# Reading antibody edits against a bacterial pyrophosphokinase

The target is bacterial 2-amino-4-hydroxy-6-hydroxymethyldihydropteridine pyrophosphokinase.

Target sequence (residues named without a prefix): MRCFLCLGSNVGRREDHIARALSLLNDRGLKIIRSSRLYETKPVEVNDEQENYLNMVVEGSFGGGAFDLLDICREVERSLGRTRPYRHAPRTMDIDILLIEGIEIMDEHLTVPHPLMEERAFVLYPLAEIAPDLILPSGRTASDVKNGMKDDEIVVILDR

Starting Fv (heavy chain H:, light chain L:, each numbered sequentially): VH: EVKLEESGGGLVQPGGSMKLSCAASGFKLYRHRMDWVRQSPEKGLEWVAEIGNKYPKSATNYAESVKGRFTISRDDSRSVVYLQMNNLKPEDTGIYYCTGQASEYWGQGTTLTVSS VL: DIVLTQSPASLAVSLGQRATISCRASESVNIFVLNFLNWFQQKAGQPPKFLIYAASFRDSGVPARFSGSGSGTDFSLIIHPVEEDDTAVYFCQQGQIEPTTFGGGTKLEIK

Predicted starting complex, target first:
Amino acid sequence: MRCFLCLGSNVGRREDHIARALSLLNDRGLKIIRSSRLYETKPVEVNDEQENYLNMVVEGSFGGGAFDLLDICREVERSLGRTRPYRHAPRTMDIDILLIEGIEIMDEHLTVPHPLMEERAFVLYPLAEIAPDLILPSGRTASDVKNGMKDDEIVVILDR
Amino acid sequence: EVKLEESGGGLVQPGGSMKLSCAASGFKLYRHRMDWVRQSPEKGLEWVAEIGNKYPKSATNYAESVKGRFTISRDDSRSVVYLQMNNLKPEDTGIYYCTGQASEYWGQGTTLTVSS
Amino acid sequence: DIVLTQSPASLAVSLGQRATISCRASESVNIFVLNFLNWFQQKAGQPPKFLIYAASFRDSGVPARFSGSGSGTDFSLIIHPVEEDDTAVYFCQQGQIEPTTFGGGTKLEIK
């Protein structure tokens, strides 16, 4: 089944965590078809938290069901979270399931399409890069929803 | 604790056949892609074959040097991965390791010697 | 296939000194800033042991005297200060582009 995931990290060696997460997901049977560049989201001025998120969206192919995909995402998150014994580092890797082609799930543990995907610049910018014509839950394309976002949420592309 | 244990190696004449086994414990084998990697003094570490988990349908891939002669397979109910090796050549001599978790898990290896 | 060329083939270093091991890839092994180059340590009679992933990130339990650097095609493993326990063969490995390939290895000896 064709799926879209958002990988994010906001603590420590963010790039390295994302790279390892992609390797571990592939080990679990998620074939990466396409990946976006890395996007860094500017801090929100309110409370001036200064936390920058580094995010990537991937298009993948997975031969299992949606809950099997959730299980491998959670296993990979746990594997990377154990590299830091700090109580204040709740997770070094976030893996969100955005969309699974032809599937809608409303469950206590999994909601697909992701309920906040059309509200998050750190999802929409990378998603529109790799799948500009993808139809989102609103019926709009990823490109259209991204272009409707305010510039004050602009992300920095890490290009190397 | 994760453990991979290879067995089935030994001495075999050129043109012969051998079947290697990799017994896995301490993790859920059925969730993992698994690989065979061999090591020789001449070539160092050399990837041999891989077998995907059931997501997707246990797809297999082989190094060009073994394609058509080797067959990787798995029995998830027994937590074992196999490597059937046919038409063996002297250049197949080496220590054979099974690996998992994107090369994090390695067994102790089993030695294959192909010699007349 | 991606060829990984290690240098030197062997290296003799005094206790407490610096060892530098080089790995060059025939093609880039990165996705943007993400590097898919790993380092392994193999002691005599043992299988390879995972040291560093993503070019620079030490695996759990690896001492801070091991460090990795580089990007794209040029990578280094640095061991400083070198200790007796570091006698081993060191391999680089890439898995970004199938098939997975390994460097030829670098043998580290203590003088």

Every structure and binding verdict here is computed, not measured.

## H:R33T, L:A54V and L:S56Y

In CDR-H1, H:R33 lies against D27, hydrogen-bonding backbone to backbone. In CDR-L2, L:A54 touches D16, while L:S56 hydrogen-bonds to R13 and D16. Could you say whether these edits favour binding?

Prediction: No, they are strongly unfavourable. The mutant cannot be placed reliably, and no single edit can be blamed. The starting design remains the incumbent, the best so far.

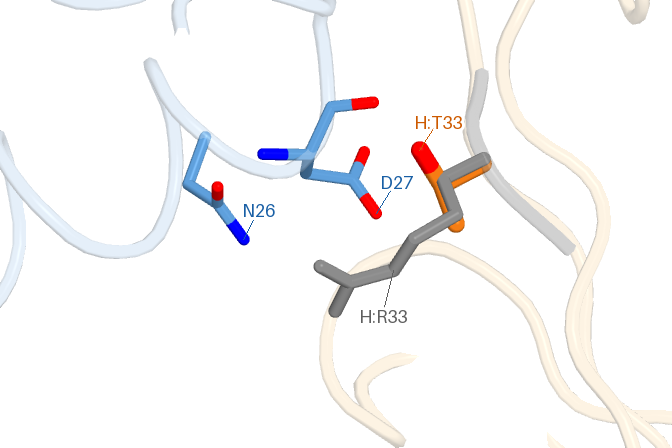
H:R33T near N26 and D27, overlaid on the earlier pose, with the old side chain gray, the new orange and target residues blue. Only one of the repeated predictions is pictured each time, with dashes for its possible hydrogen bonds; the text counts only contacts that most of the models share.

## H:R33H

This edit changes only the arginine beside D27. Would the binder bind better or worse?

Prediction: Much worse, apparently. The model finds no dependable binding position. Histidine can make the same backbone bond, so arginine's reach or charge probably matters. The incumbent stays.

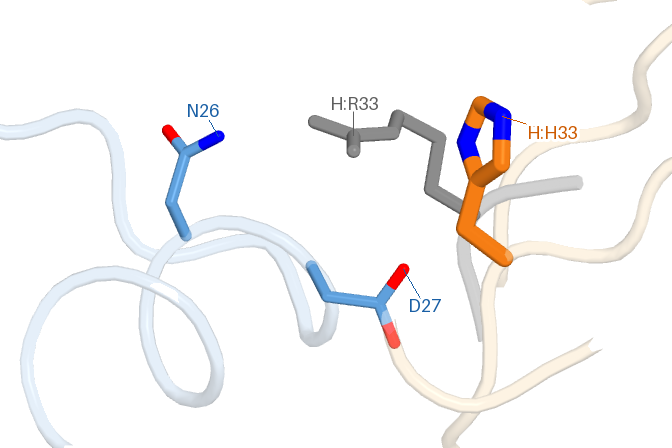
H:R33H beside N26 and D27.

## H:K28P, H:R31K and L:L34F

H:K28 has no lasting target contact, H:R31 forms a salt bridge with E75, and L:L34 in CDR-L1 nestles among E15, I18, A19, L38 and M56. Would these edits make the binder better?

Prediction: Probably, yes, by a large margin. H:P28 grazes E75. H:K31 bridges both D71 and E75, despite the like-charged R78 nearby. L:F34 exchanges M56 for L22. Better charge pairing and a fuller hydrophobic patch are plausible causes, though neither is isolated. This mutant becomes the incumbent.

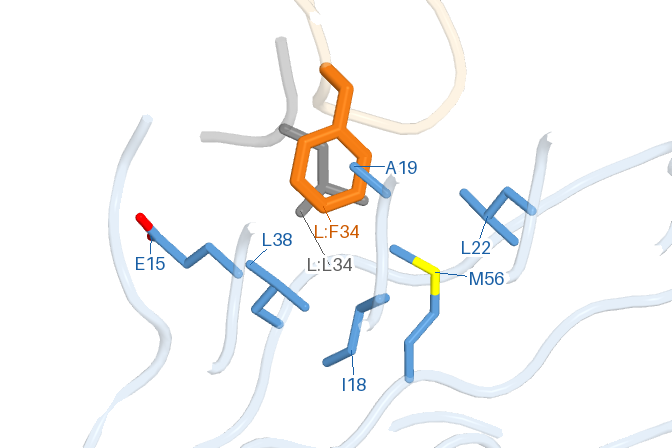
L:L34F among E15, I18, A19, L22, L38 and M56.

## L:V33E

In the incumbent, L:V33 of CDR-L1 rests against R37. Is this edit affinity-enhancing, affinity-reducing or affinity-neutral?

Prediction: Affinity-enhancing. Glutamate keeps R37, reaches M56, and makes a salt bridge and a backbone hydrogen bond with R160. An acid likely suits this arginine-flanked spot better than valine does. The incumbent now includes L:E33.

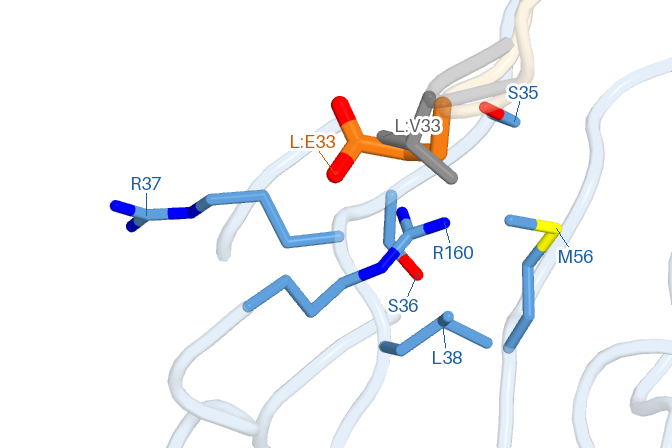
L:V33E with S35, S36, R37, L38, M56 and R160.

## H:Y55A

H:Y55 in CDR-H2 lies across F62, G64, D68 and I72. Is alanine a favourable change here?

Prediction: No, it is very unfavourable. Alanine touches only D68, and H:K31 loses its bridge to D71. A methyl group presumably cannot cover the surface that the ring did. The edit is dropped.

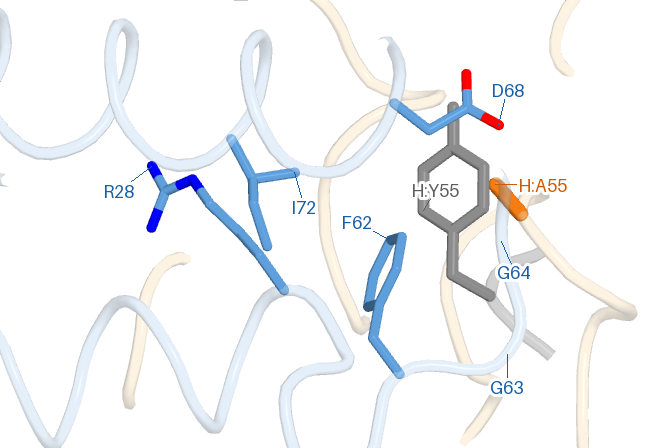
H:Y55A amid R28, F62, G63, G64, D68 and I72.

## H:K31R, L:F36H and L:A54L

H:K31 pairs with D71 and E75, L:F36 in CDR-L1 covers A19 and L22, and L:A54 just brushes A19. Would binding get better or worse?

Prediction: Far worse, apparently. The binder sits differently: H:R31 meets T83 instead of the acids, L:H36 keeps only A19, and L:L54 touches E15, D16 and A19. With the whole pose changed, the cause is hard to assign. The incumbent holds.

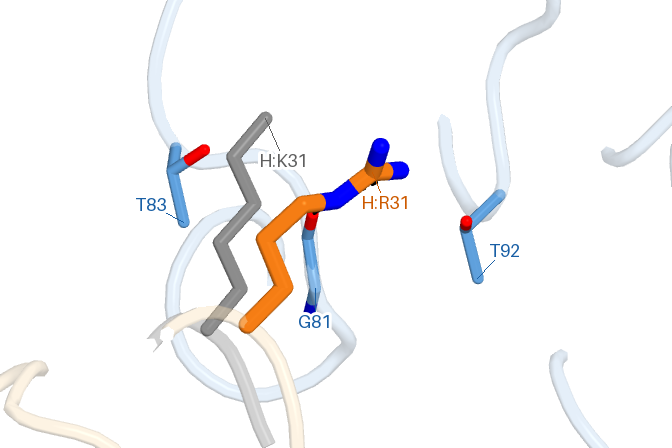
H:K31R near G81, T83 and T92, with the old binder overlaid on the new pose.

## H:Y55K

The tyrosine over F62, G64, D68 and I72 now becomes a long, positive residue. Would that improve the binder?

Prediction: Probably not; it looks far worse. No trustworthy pose emerges, although lysine could in principle pair with D68. Together with alanine, this suggests that the site wants a broad ring. H:Y55 stays.

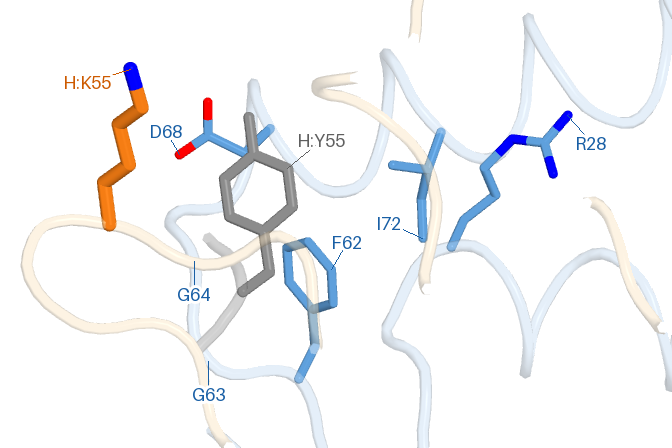
H:Y55K overlaid on the earlier pose, near F62, G64, D68 and I72.

## L:F36H, L:Y53R and L:A54I

L:F36 contacts A19 and L22, framework residue L:Y53 leans on A19 and R20, and L:A54 skims A19. How would you categorise the effect on affinity?

Prediction: Affinity-neutral. L:H36 only brushes A19 and S23, L:R53 lies against the like-charged R20, and L:I54 presses on A19. Gains may offset losses, and L:F36H appears tolerable in this company. The incumbent is retained.

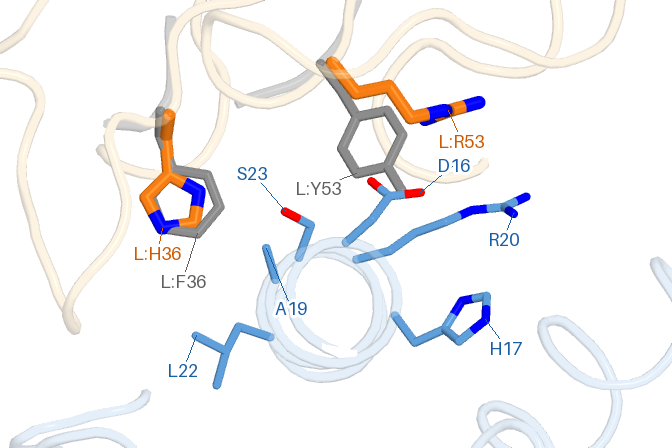
L:Y53R and L:F36H around D16, A19, R20, L22 and S23.

## H:H32L, L:E33Q and L:E98D

H:H32 hydrogen-bonds to D27 and touches R28, L:E33 pairs with R160, and L:E98 in CDR-L3 has no stable target contact. Could you say whether these edits are favourable?

Prediction: No, markedly unfavourable. H:L32 scarcely reaches D27 and R28, L:Q33 bonds to S35 and the S36 backbone instead of R160, and L:D98 stays out of contact. Losing the D27 bond and the salt bridge could each contribute. None is kept.

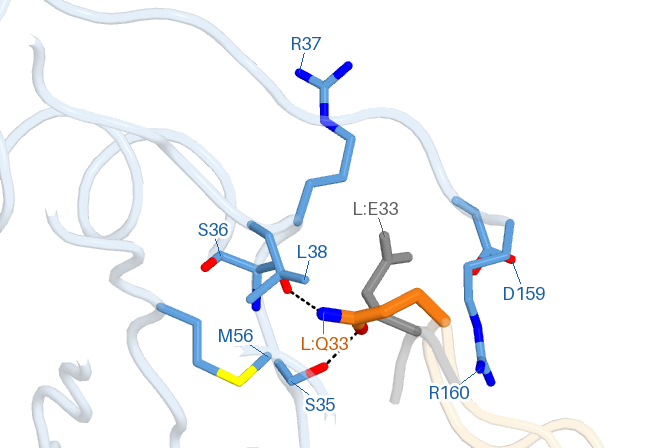
L:E33Q near S35, S36, R37, M56 and R160.

## L:F57Q

L:F57 in CDR-L2 lies against E15 and D16. Would glutamine bind better or worse?

Prediction: Worse, apparently. Glutamine hydrogen-bonds to R13 and D16 but leaves E15. Elsewhere, L:R58 loses its backbone bond to R13, and H:K31 its bridge to E75. Exposed hydrogen bonds compete with water and may not repay the loss of the ring. The incumbent stands.

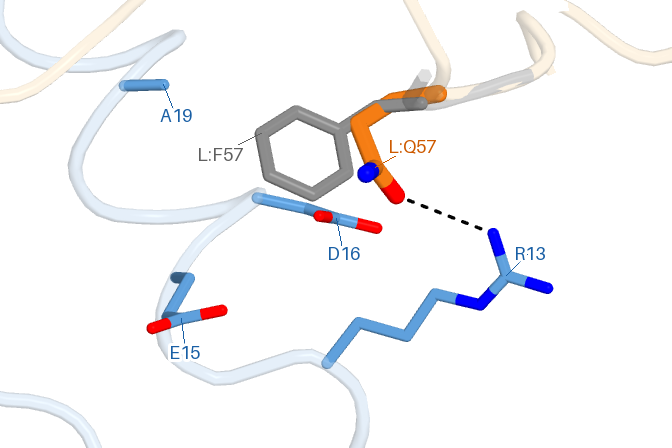
L:F57Q beside R13, E15, D16 and A19.

## H:Y55K, L:F36V and L:Y53F

All the old residues are aromatic: H:Y55 over the F62 patch, L:F36 on A19 and L22, and L:Y53 on A19 and R20. Would these edits help?

Prediction: Probably not; binding looks much worse. The model cannot settle on a pose. H:Y55K does the same alone, so little can be learned about the light-chain edits. All are discarded.

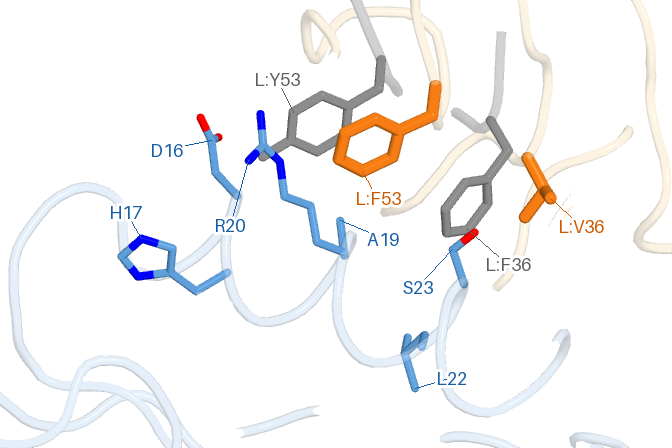
L:Y53F and L:F36V near A19, R20, L22 and S23.

## H:P56R

H:P56 in CDR-H2 touches G63. Does arginine enhance affinity, reduce it or leave it alone?

Prediction: Affinity-neutral. Arginine touches G29 instead and finds no salt bridge. Trading one glycine contact for another seems to matter little, and the incumbent keeps its proline.

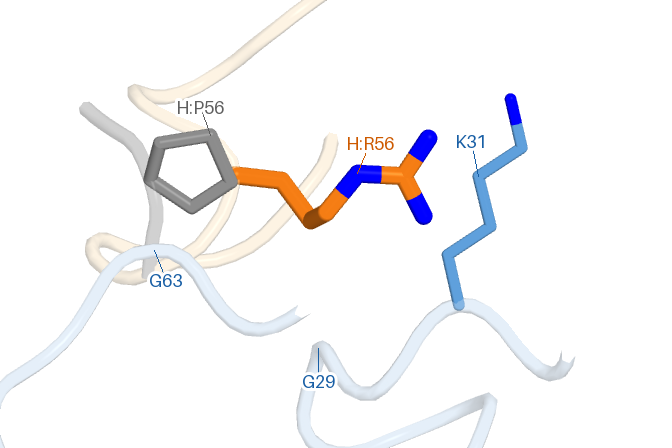
H:P56R with target residues G29, K31 and G63.

## L:F32I, L:F34L and L:D59M

L:F32 lies along the target strand from I32 to S35, L:F34 fills the patch around I18, L22 and L38, and L:D59 forms a salt bridge with R20. Are these changes favourable?

Prediction: No, highly unfavourable. L:I32 shifts to S35, S36, R37 and M56, L:L34 loses I18 and L22, and L:M59 makes no lasting contact. L:E33 also loses its bridge to R160. Smaller side chains and lost charge pairs may share the blame. The incumbent remains.

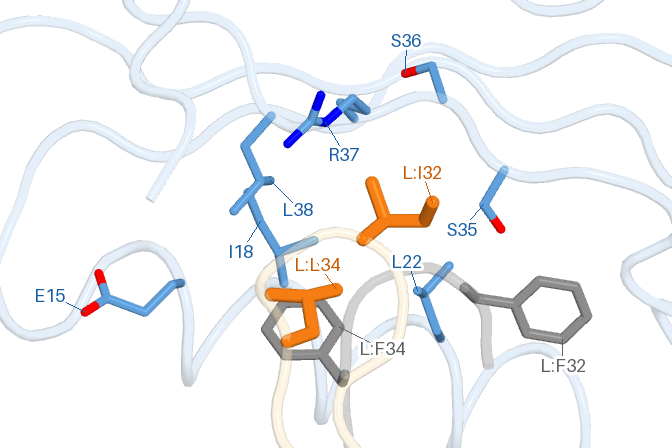
L:F34L and L:F32I with I18, L22, S35, S36, R37 and L38.

## H:R33N, L:D59Y and L:Q96N

H:R33 holds D27, L:D59 pairs with R20, and L:Q96 in CDR-L3 grazes S23. Better binding or worse?

Prediction: Much worse, apparently. H:N33 preserves the D27 contacts, while L:Y59 just skims R20 and L:N96 skims N26. The lost R20 bridge is one suspect. Removing H:R33 is another, though the contacts show no cost there. The mutant is set aside.

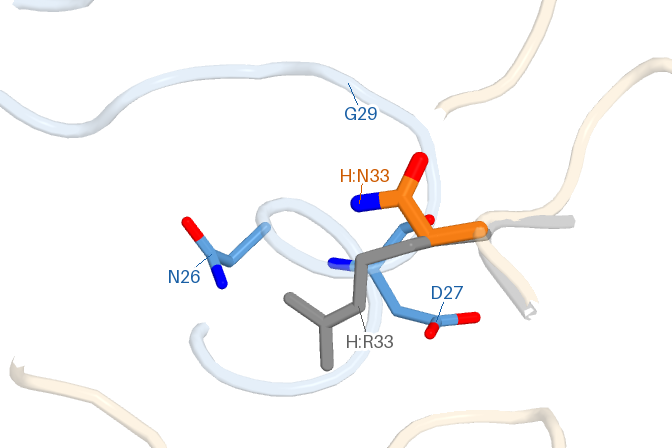
H:R33N beside N26, D27 and G29.

## L:S60Y

L:S60 in CDR-L2 has no persistent contact with the target. Would tyrosine make the binder better?

Prediction: Probably not; it looks unchanged. The ring only brushes R13, likely too peripheral a contact to matter. Serine stays.

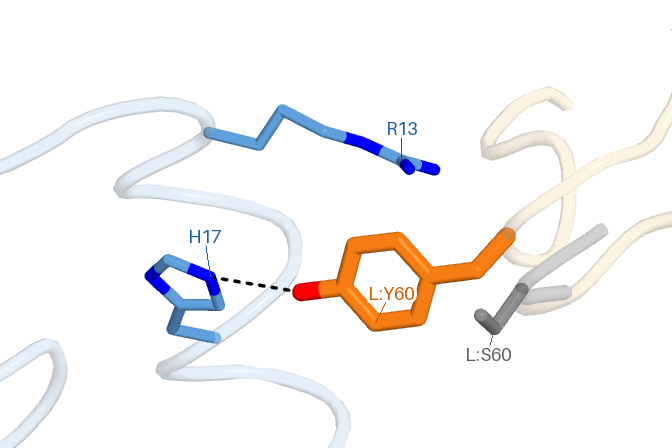
L:S60Y near R13 and H17.

## H:P28R, H:R33H and H:Q101Y

H:P28 grazes E75, H:R33 bonds to D27, and H:Q101 in CDR-H3 touches L24 and hydrogen-bonds to R28. Which affinity category fits?

Prediction: Strongly affinity-reducing. No reliable complex is modelled. H:R33H alone is enough to produce that result, so the other edits cannot be judged. The incumbent carries on.

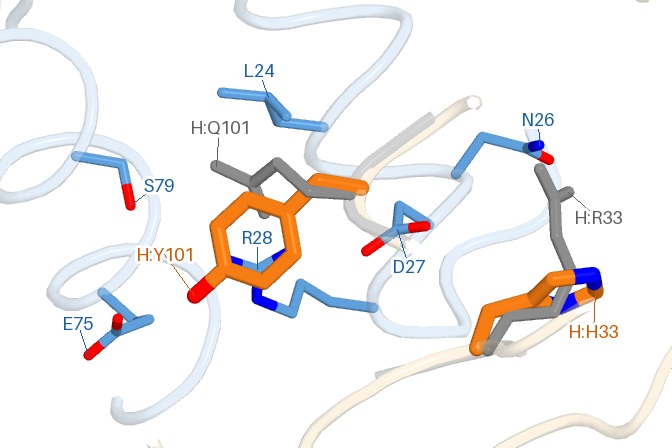
H:Q101Y and H:R33H overlaid on the earlier pose, near L24, D27 and R28.

## H:R33L, H:N53I and L:S60I

H:R33 sits against D27, H:N53 in CDR-H2 hydrogen-bonds to the R28 backbone, and L:S60 has no steady partner. Could you say whether this combination is favourable?

Prediction: No, it is very unfavourable. The binder's placement is uncertain, so its contacts offer no explanation. Leucine removes the arginine's charge and isoleucine cannot make asparagine's side-chain bond; either might matter. The incumbent is unchanged.

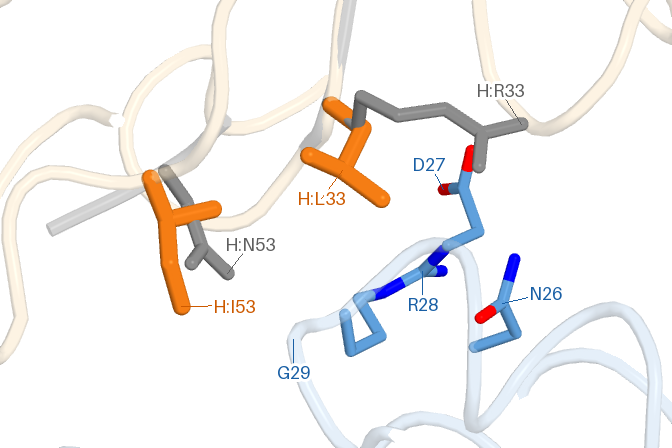
H:N53I and H:R33L overlaid on the earlier pose, near N26, D27, R28 and G29.

## What this target wants

The best design carries H:K28P, H:R31K, L:L34F and L:V33E. It is predicted to bind far better than the start, with a confidently modelled interface.

Final sequence: VH: EVKLEESGGGLVQPGGSMKLSCAASGFPLYKHRMDWVRQSPEKGLEWVAEIGNKYPKSATNYAESVKGRFTISRDDSRSVVYLQMNNLKPEDTGIYYCTGQASEYWGQGTTLTVSS VL: DIVLTQSPASLAVSLGQRATISCRASESVNIFEFNFLNWFQQKAGQPPKFLIYAASFRDSGVPARFSGSGSGTDFSLIIHPVEEDDTAVYFCQQGQIEPTTFGGGTKLEIK

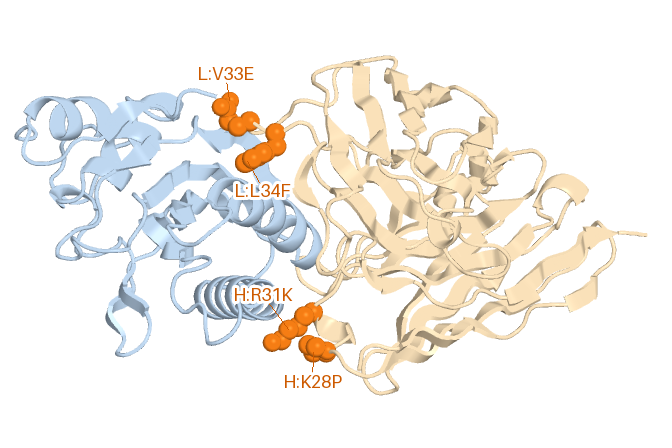
The final complex, target pale blue and binder pale orange, with side chains that differ from the start as orange spheres.

The predictions favour aromatic rings over the target's surface, most clearly H:Y55 across F62 and I72, and L:F57 against E15 and D16. L:F34 near I18, L22 and L38, and L:F32 along the strand, fit this picture, though neither is tested alone.

They also favour complementary charges. The acid L:E33 facing R160 has direct support, while H:K31 facing D71 and E75, and L:D59 facing R20, rest on combined edits. Around D27 and R28, they favour keeping H:R33 and the hydrogen-bonding H:H32, H:N53 and H:Q101, with only the arginine tested by itself.

The edits they most clearly discourage are replacing H:R33, shrinking or charging H:Y55, and trading the L:F57 ring for glutamine. Larger side chains at H:P56 and L:S60 appear tolerated but bring no predicted gain.